Antibody Fv variants against a cyclic nucleotide-binding domain-containing protein

This site asks a binder to cover exposed aromatic and aliphatic side chains while also satisfying the charges and backbone groups that lie among them. The target is a cyclic nucleotide-binding domain-containing protein from Alphaproteobacteria, and the sequence may represent a single domain of it. All structures and binding effects described here are inferred by computation, not observed in experiments.

Target sequence: MADKETESWLKFDFFPAGTELIVQGRQAGGSFMVLKEGEVEVLRDGKFVSTIKQPGAIFGEMSVLLERPHSATVRAVTDVQLYVINDALAVLEAHPSWLLQIARLLAQRVNTTTAQLVALKSREAEEDDVLVLPTNVFSSWADPQI

Starting antibody Fv: VH: QVQLQESGPGLVKPSETLSLTCTVSGFSDDYQNYHWVRQAPGKGLEWLGVIVNTGTTVYNTPFTSRLTISVDTSKNQFSLKLSSVTAADTAVYYCARGDDGALAHWGQGTLVTVSS VL: EIVLTQSPDFQSVTPKEKVTITCRASQSVKDFLHWYQQKPDQSPKLLIKHASELVSGIPSRFSGSGSGTDFTLTINSLEAEDAATYYCQQIKSAPFTFGQGTKLEIK

Predicted structure:
Amino acid sequence: MADKETESWLKFDFFPAGTELIVQGRQAGGSFMVLKEGEVEVLRDGKFVSTIKQPGAIFGEMSVLLERPHSATVRAVTDVQLYVINDALAVLEAHPSWLLQIARLLAQRVNTTTAQLVALKSREAEEDDVLVLPTNVFSSWADPQI
Amino acid sequence: QVQLQESGPGLVKPSETLSLTCTVSGFSDDYQNYHWVRQAPGKGLEWLGVIVNTGTTVYNTPFTSRLTISVDTSKNQFSLKLSSVTAADTAVYYCARGDDGALAHWGQGTLVTVSS
Amino acid sequence: EIVLTQSPDFQSVTPKEKVTITCRASQSVKDFLHWYQQKPDQSPKLLIKHASELVSGIPSRFSGSGSGTDFTLTINSLEAEDAATYYCQQIKSAPFTFGQGTKLEIK
């Protein structure tokens, strides 16, 4: 029987304010993170995008899942407590309930993005000239709950 | 499983720099936190600072101008430098690793004496 | 900075008696409060994490309670090997301060 307190992949730790938890353009190290307490900010190309303070917010998972470099920097604004999920693909494969929760989160994001796209196309039928995709489509991991 | 070992000179002259290294079995790049804690003879524990193994540090306020903590992941080591030492810096120095929000793993400690 | 004040500073105790040590924080640390035991000439040893969670391998006579600002470490039937200095530490907000310590001796 696994004791929750001794499971190597479900432990939290402290990270000081100013810590760059994820660096844009850096190759993913096979880990993602879940916010337990505190506040982080998302930056893209050096510019502020959003703030995350919702406990349970996930970040870094898309780069792990897609095997691509990080698309944004995530930096601690305050001191934070985080779960760092190491060997994330193996952990997700071994824990179907976690994988299902992430799949539901992604499905919700697709729904939101689709609704935003439909709204833009409806406005374009009236205005016609430029299609603009929402710029926050892939950076909105700050909002979801686990 | 996790082991930490402090090393460095046991005697340092006043005004010089105290330099210690902590060698860690199982050192990794998975956002592990390593702490330095010291204890003057007959006194309590004093937290000095923490480093995330990716390089970010936080120091206890009295030490911000004198303390440097650094990491060398290729050698499984993190280091402490304390400049401009005085007799008040005589202490046993411990390295420790954070685990699930607490300091679960400690080195055996090394005494550093500041004396001319 | 969060100050942790332990009480008492020193206590001489008889084996098999119940011992209570308190730790008070100057502001809330929620449950980010941990207890350590340090025997002479040894490194600190984690006993209790998150205020009340007994660490694997630690005897069940040790227990912790509290949240926020007031915390208690209890040894329900003291044994001779429990003579040591006990420290609380908060890891809610840096600097991660320790209490001043409580030394227990056996009568």
């Amino acid at each position: 029987m696994a004791d929750k307190e001794t499971e190597s992949w479900l432990k939290f730790d402290f990270f000081p304010a100013g810590t760059e938890l994820i660096v844009q353009g850096r190759q993913a190290g096979g880990s993602f993170m879940v916010l337990k307490e505190g506040e982080v900010e998302v930056l893209r190309d050096g510019k502020f995008v959003s703030t995350i303070k919702q406990p349970g917010a996930i970040f870094g998972e898309m780069s792990v899942l897609l095997e691509r470099p990080h698309s944004a920097t995530v930096r601690a604004v305050t001191d934070v407590q985080l779960y760092v999920i190491n060997d994330a693909l193996a952990v997700l494969e071994a824990h179907p309930s976690w994988l299902l929760q992430i799949a539901r989160l992604l499905a919700q994001r697709v729904n939101t993005t689709t609704a935003q796209l439909v709204a833009l196309k409806s406005r374009e039928a009236e205005e016609d000239d430029v299609l603009v995709l929402p710029t926050n489509v892939f950076s909105s991991w700050a909002d979801p709950q686990i | 499983q996790v082991q930490l070992q402090e090393s460095g000179p046991g005697l340092v002259k006043p005004s010089e720099t105290l330099s210690l290294t902590c060698t860690v079995s199982g050192f990794s790049d998975d956002y592990q936190n390593y702490h330095w804690v010291r204890q003057a003879p007959g006194k309590g524990l004093e937290w000095l600072g923490v480093i995330v193994n990716t390089g970010t540090t936080v120091y206890n306020t009295p030490f911000t101008s004198r303390l440097t903590i650094s990491v060398d992941t290729s050698k499984n080591q993190f280091s402490l430098k304390l400049s401009s030492v005085t007799a008040a810096d005589t202490a046993v120095y411990y390295c420790a690793r954070g685990d699930d929000g607490a300091l679960a793993h400690w080195g055996q400690g090394t005494l550093v004496t500041v004396s001319s | 900075e969060i100050v942790l004040t332990q009480s008492p500073d020193f206590q001489s105790v008889t084996p098999k008696e119940k011992v209570t040590i308190t730790c008070r924080a100057s502001q809330s640390v929620k449950d980010f409060l941990h207890w350590y035991q340090q025997k002479p000439d040894q490194s600190p040893k984690l006993l209790i994490k998150h205020a009340s969670e007994l660490v694997s391998g630690i005897p069940s006579r040790f227990s912790g309670s509290g949240s926020g600002t007031d915390f208690t470490l209890t040894i329900n039937s003291l044994e001779a090997e429990d003579a040591a200095t006990y420290y609380c530490q908060q890891i809610k907000s840096a600097p991660f301060t320790f209490g001043q310590g409580t030394k227990l001796e056996i009568k």

Numbering runs sequentially along each chain and follows no antibody scheme. Binder residues are always marked heavy or light, and all others belong to the target.

The centre of the site is a strand, K11 to F15, where lysine and aspartate sit among phenylalanines. In the starting design, heavy D100 and heavy G101 pair backbone to backbone with F12, heavy D99 forms a salt bridge with K11, and heavy N33 hydrogen-bonds to D13 and the F14 backbone. The heavy chain also meets a hydrophobic patch of F15, L21, M33 and V84, while light K30 and light K92 pair with E37. Each variant is compared with the template, meaning the best design so far, which is initially the starting Fv.

1. Heavy N33→T in CDR-H1 is combined with heavy T56→S in CDR-H2. The asparagine hydrogen-bonds to D13 and the F14 backbone and rests against F14, while heavy T56 touches T19. The pair is predicted to impair binding severely, and the template stays. The model cannot place this variant reliably. Threonine is probably too short to replace the amide's hydrogen bonds, but the effects of the two substitutions cannot be separated.

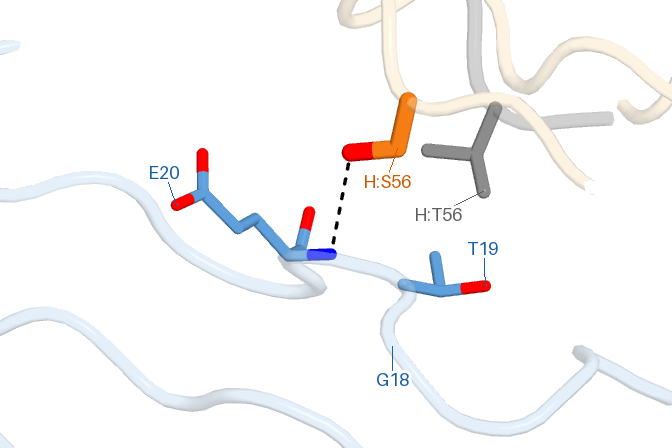
Heavy T56→S beside target G18, T19 and E20, with the old side chain gray, the new one orange and target residues blue. Throughout, dashed lines are the polar contacts of just the one model drawn; the text goes by what most predictions agree on, which may be fewer bonds.

2. Heavy D99→W replaces the CDR-H3 aspartate that forms a salt bridge with target K11. The modelled interaction gets weaker, so the aspartate is kept. No dependable structure shows where the tryptophan goes. A likely cost is that a bulky, neutral indole cannot offer the lysine a countercharge.

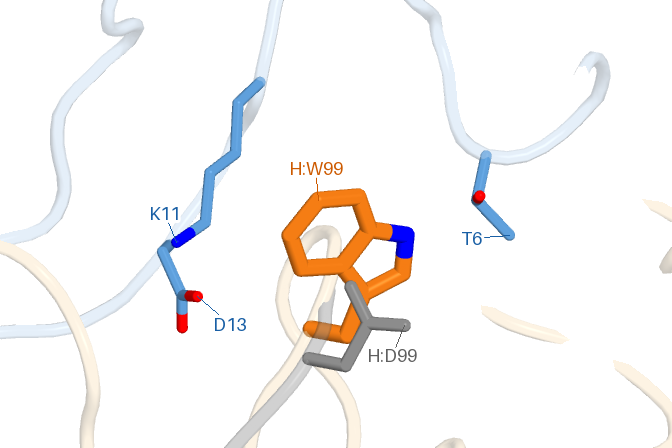
Heavy D99→W with target T6, K11 and D13.

3. Heavy Y31→L alters the CDR-H1 residue that lies against target F15, L21, M33 and V84 and hydrogen-bonds to the L21 backbone. This variant comes out ahead in the prediction and becomes the template. Leucine keeps contact with F15 and L21 but gives up the rest, including the hydrogen bond. The contacts alone do not explain the gain, though a branched aliphatic side chain may fit this patch more comfortably than a rigid ring.

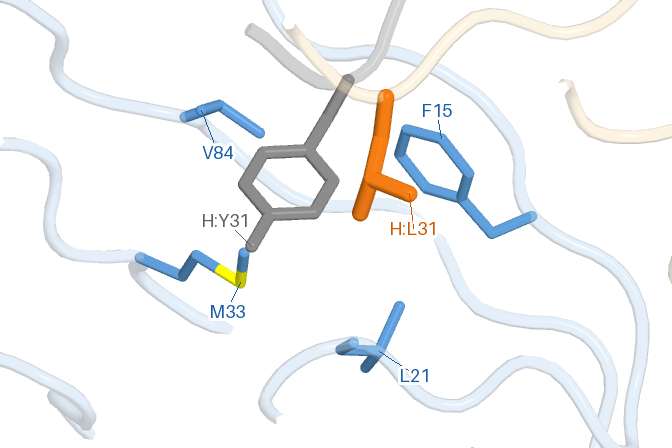
Heavy Y31→L with target F15, L21, M33 and V84.

4. Heavy G98→I adds a side chain in CDR-H3, where glycine only grazes target D13. Predicted binding is essentially unchanged, and the template keeps glycine. Isoleucine sits against D13, and the heavy D100 backbone gains a hydrogen bond to that residue. However, heavy N33 loses its bond to D13, light I91 its contact with F14, and light A94 its backbone bond to D79. The gains and losses plausibly cancel.

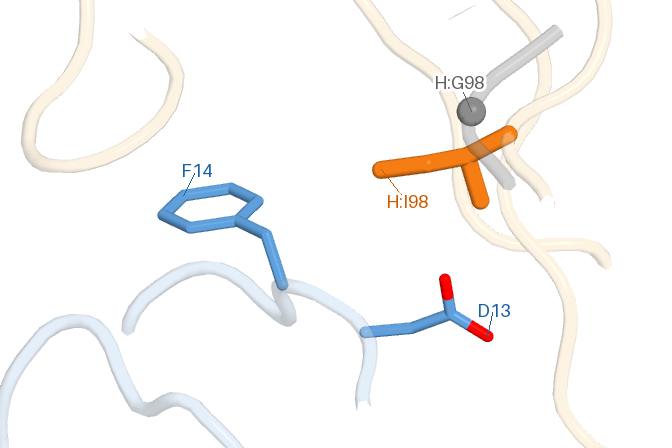
Heavy G98→I with target D13 and F14.

5. Heavy L31→T is paired with light H50→F in CDR-L2. The leucine touches target F15 and L21, and the histidine lies against F12. By the model, this variant is far less likely to bind, and neither substitution is kept. Its bound arrangement is too uncertain to interpret. A short, polar threonine may cover the hydrophobic patch poorly, although the light-chain substitution could also contribute.

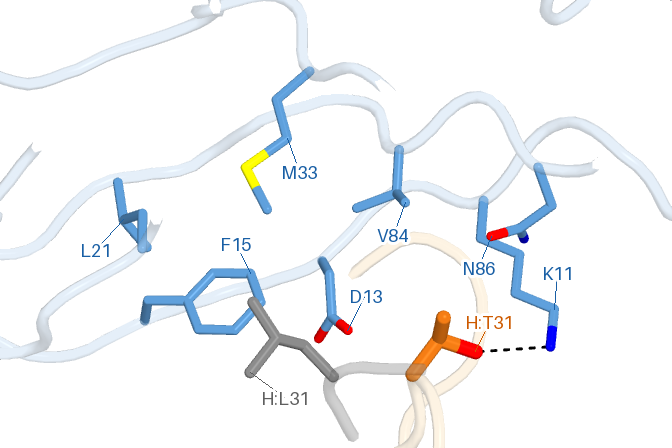
Heavy L31→T with nearby target residues, including F15, L21, M33 and V84.

6. Heavy L31→H puts an imidazole where leucine meets target F15 and L21. The substitution is predicted to diminish binding greatly, so leucine stays. Histidine reaches F15, L21 and M33 and hydrogen-bonds to the L21 backbone, while light I91 loses touch with F14. Burying a polar ring among hydrophobic side chains may cost more than the hydrogen bond returns.

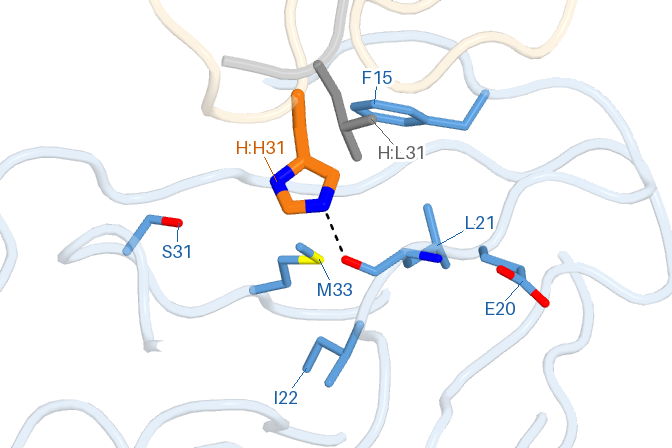
Heavy L31→H with nearby target residues, including F15, L21 and M33.

7. Light H50→I comes with light S93→K in CDR-L3. The histidine contacts target F12, and the serine only brushes D79. The variant comes out behind in the prediction and is set aside. Isoleucine still meets F12, and lysine stays at the fringe of D79 without forming a salt bridge. Elsewhere, heavy D99 now lies close to the similarly charged D13. That repulsion or the loss of a flat ring against F12 may matter, but neither substitution is tested alone.

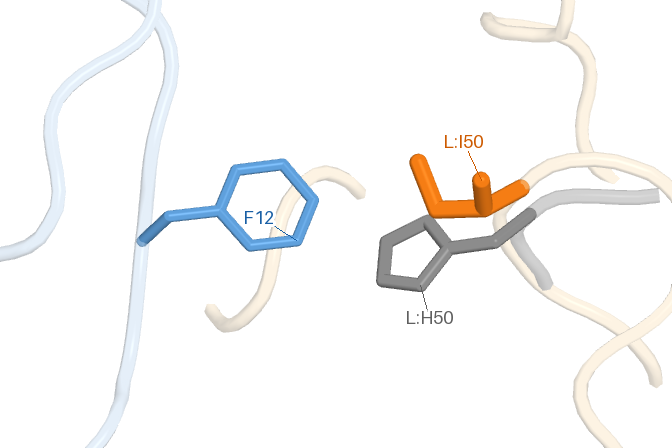
Light H50→I with target F12.

8. Heavy L31→F offers a nonpolar ring in place of the leucine on target F15 and L21. The modelled interaction gets much weaker, and the template is unchanged. Phenylalanine covers F15, L21 and M33, and new contacts join heavy H35 to F14 and light K92 to E37. Yet K11 loses both its salt bridge with heavy D99 and its contact with heavy D100. Accommodating the ring may shift the Fv at the expense of CDR-H3.

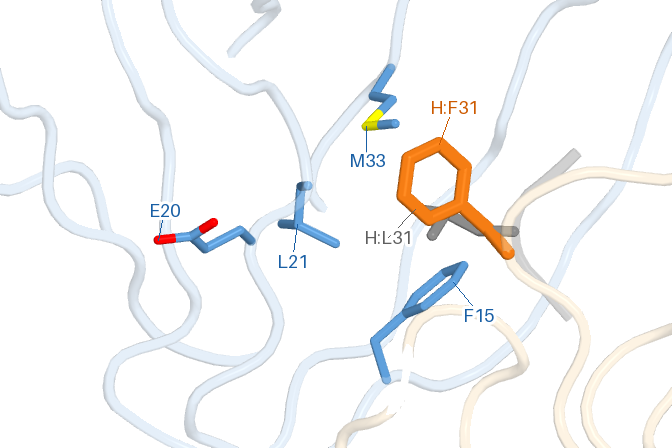
Heavy L31→F with target F15, E20, L21 and M33.

9. Heavy L31→V shortens the aliphatic side chain that spans target F15 and L21. This variant falls far behind in the prediction, and leucine is retained. Valine touches F15 but no longer L21, and heavy D99 comes near the negative charge of D13. Hydrophobicity alone appears insufficient here, since valine branches close to the backbone and lacks leucine's reach.

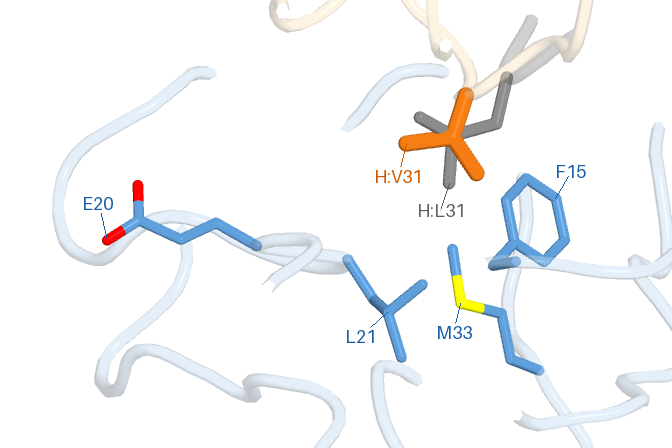
Heavy L31→V with target F15, E20, L21 and M33.

10. Light S93→N changes a residue that makes only glancing contact with target D79. By the model, the variant is about as likely to bind as the template, which keeps serine. Asparagine is just as marginal to D79, and no other contacts change. The position probably lies too far toward the rim for an exchange of small polar groups to matter.

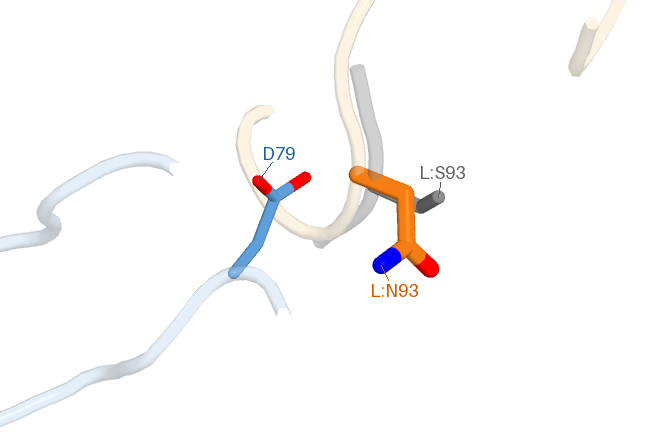
Light S93→N with target D79.

11. Light I91→M replaces a CDR-L3 residue that leans on target F14 and hydrogen-bonds through its backbone to Q81. The substitution is predicted to improve binding and joins heavy L31 in the template. Methionine keeps the Q81 bond but loses the F14 contact, and light A94 loses its backbone bond to D79. Across the interface, heavy T56 gains contact with P16 and a hydrogen bond to T19. The benefit may therefore be indirect, with the flexible, unbranched side chain letting CDR-H2 settle closer to that target loop.

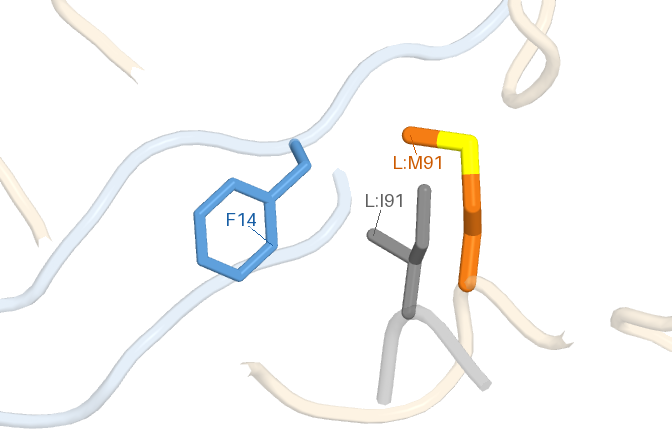
Light I91→M with target F14.

12. Heavy V52→A in CDR-H2 accompanies light F32→L in CDR-L1. The valine contacts target F15 and P16, while the phenylalanine lies against F12, K36, E37 and Q81. Together they are predicted to boost binding, and both enter the template. Alanine only skims F15, P16 and T19, and leucine retains just F12. Light K30 loses its salt bridge with E37 and light M91 its backbone bond to Q81, but heavy V50 now meets F14 and heavy T56 reaches G18. Less bulk may let neighbouring residues seat better, though neither substitution can be credited individually.

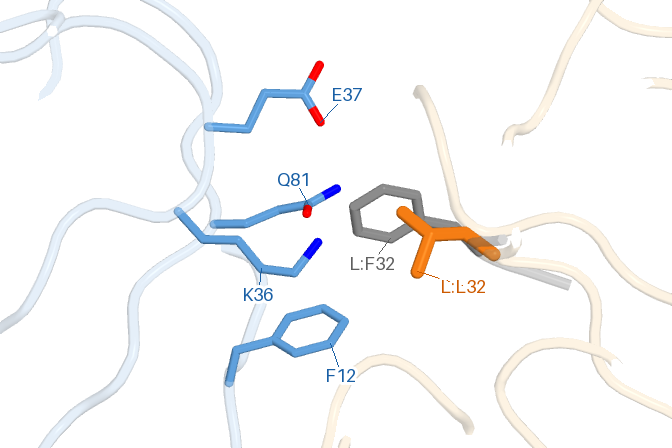
Light F32→L with target F12, K36, E37 and Q81.

13. Heavy L31→Y returns tyrosine to a position where leucine now touches target F15, L21 and M33. The model finds this variant less likely to bind, so leucine remains. Tyrosine contacts F15, M33 and V84 and hydrogen-bonds to the L21 backbone, but lacks leucine's close fit against L21. The light K92 backbone also gains a bond to Q81. The result agrees with variant 3 and suggests that shape matters more at this patch than an added hydrogen bond.

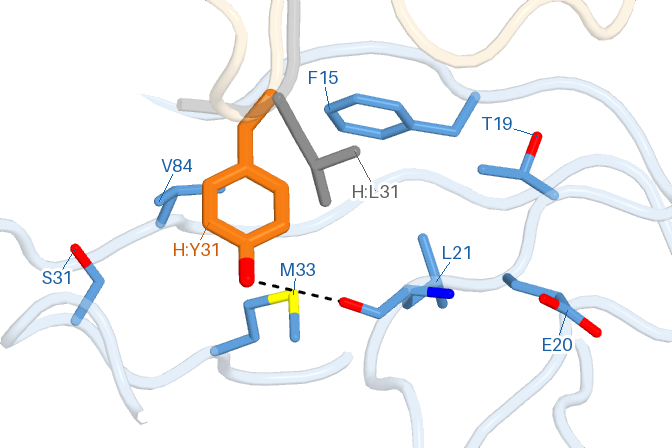
Heavy L31→Y with nearby target residues, including F15, L21, M33 and V84.

14. Heavy T56→M is combined with heavy D100→Y. The threonine lies along target P16, G18 and T19 and hydrogen-bonds to T19. The aspartate touches K11 and bonds to the F12 backbone through both its own backbone and its side chain. The modelled interaction becomes far weaker, and the template stands. Both new residues preserve the packing, and the backbone pairing with F12 survives, but the side-chain hydrogen bonds disappear. Heavy D99 also loses its salt bridge with K11 and its backbone bond to D13, while light K92 gains a backbone bond to Q81. The lost polar contacts probably explain the drop, with each substitution's share unknown.

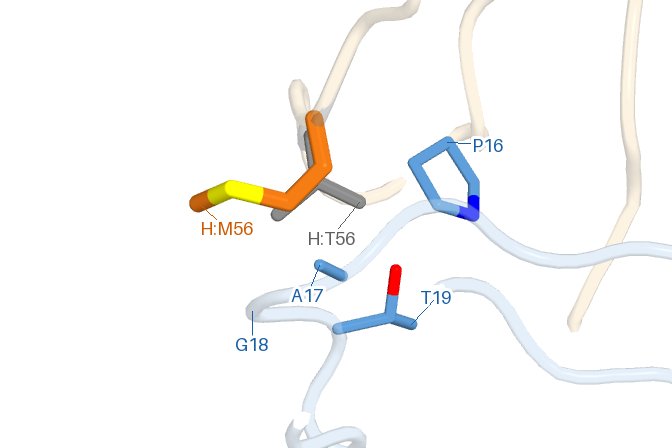
Heavy T56→M with target P16, A17, G18 and T19.

The best design overall is variant 12, which carries heavy Y31→L, heavy V52→A, light F32→L and light I91→M. By the model, it is far more likely to bind than the starting Fv, and its interface is predicted with confidence.

Final sequence: VH: QVQLQESGPGLVKPSETLSLTCTVSGFSDDLQNYHWVRQAPGKGLEWLGVIANTGTTVYNTPFTSRLTISVDTSKNQFSLKLSSVTAADTAVYYCARGDDGALAHWGQGTLVTVSS VL: EIVLTQSPDFQSVTPKEKVTITCRASQSVKDLLHWYQQKPDQSPKLLIKHASELVSGIPSRFSGSGSGTDFTLTINSLEAEDAATYYCQQMKSAPFTFGQGTKLEIK

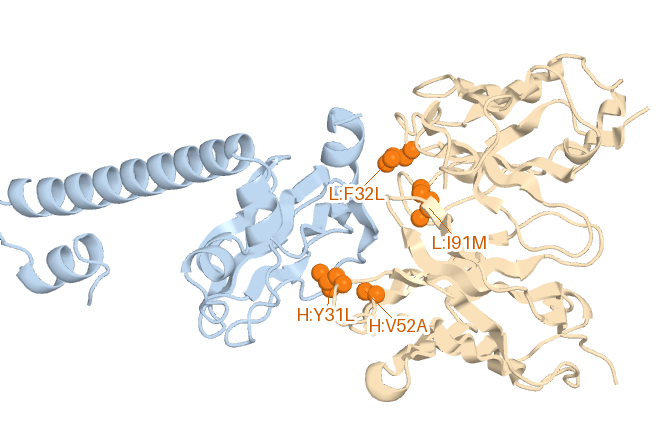
The whole final complex, with the target pale blue, the binder pale orange and side chains that differ from the start as orange spheres.

The predictions favor a binder that meets the target's central strand with compact polar residues. Heavy D99 pairs with K11, heavy D100 and heavy G101 bond to the F12 backbone, and heavy N33 bonds to D13 and the F14 backbone. Heavy T56 adds a hydroxyl suited to T19 in the adjoining loop, and light K92 supplies a countercharge for E37. Support for heavy N33, heavy T56 and heavy D100 comes from paired substitutions, while heavy G101 and light K92 are never varied.

Around that polar core, the predictions favor hydrophobic side chains of moderate size. The clearest preference is leucine at heavy 31, against F15, L21 and M33. Light L32 and light H50 cover F12, heavy V50 and light F96 cover F14, and heavy V58 meets P16. Methionine is favored at light 91, as is the combination of heavy A52 with light L32. The changes to avoid are rings or shorter side chains at heavy 31, bulky aromatics in place of the CDR-H3 aspartates, and anything that parts heavy D99 from K11. Extra contacts alone are a poor guide to predicted binding at this site, so each substitution is best judged by what happens across the whole interface.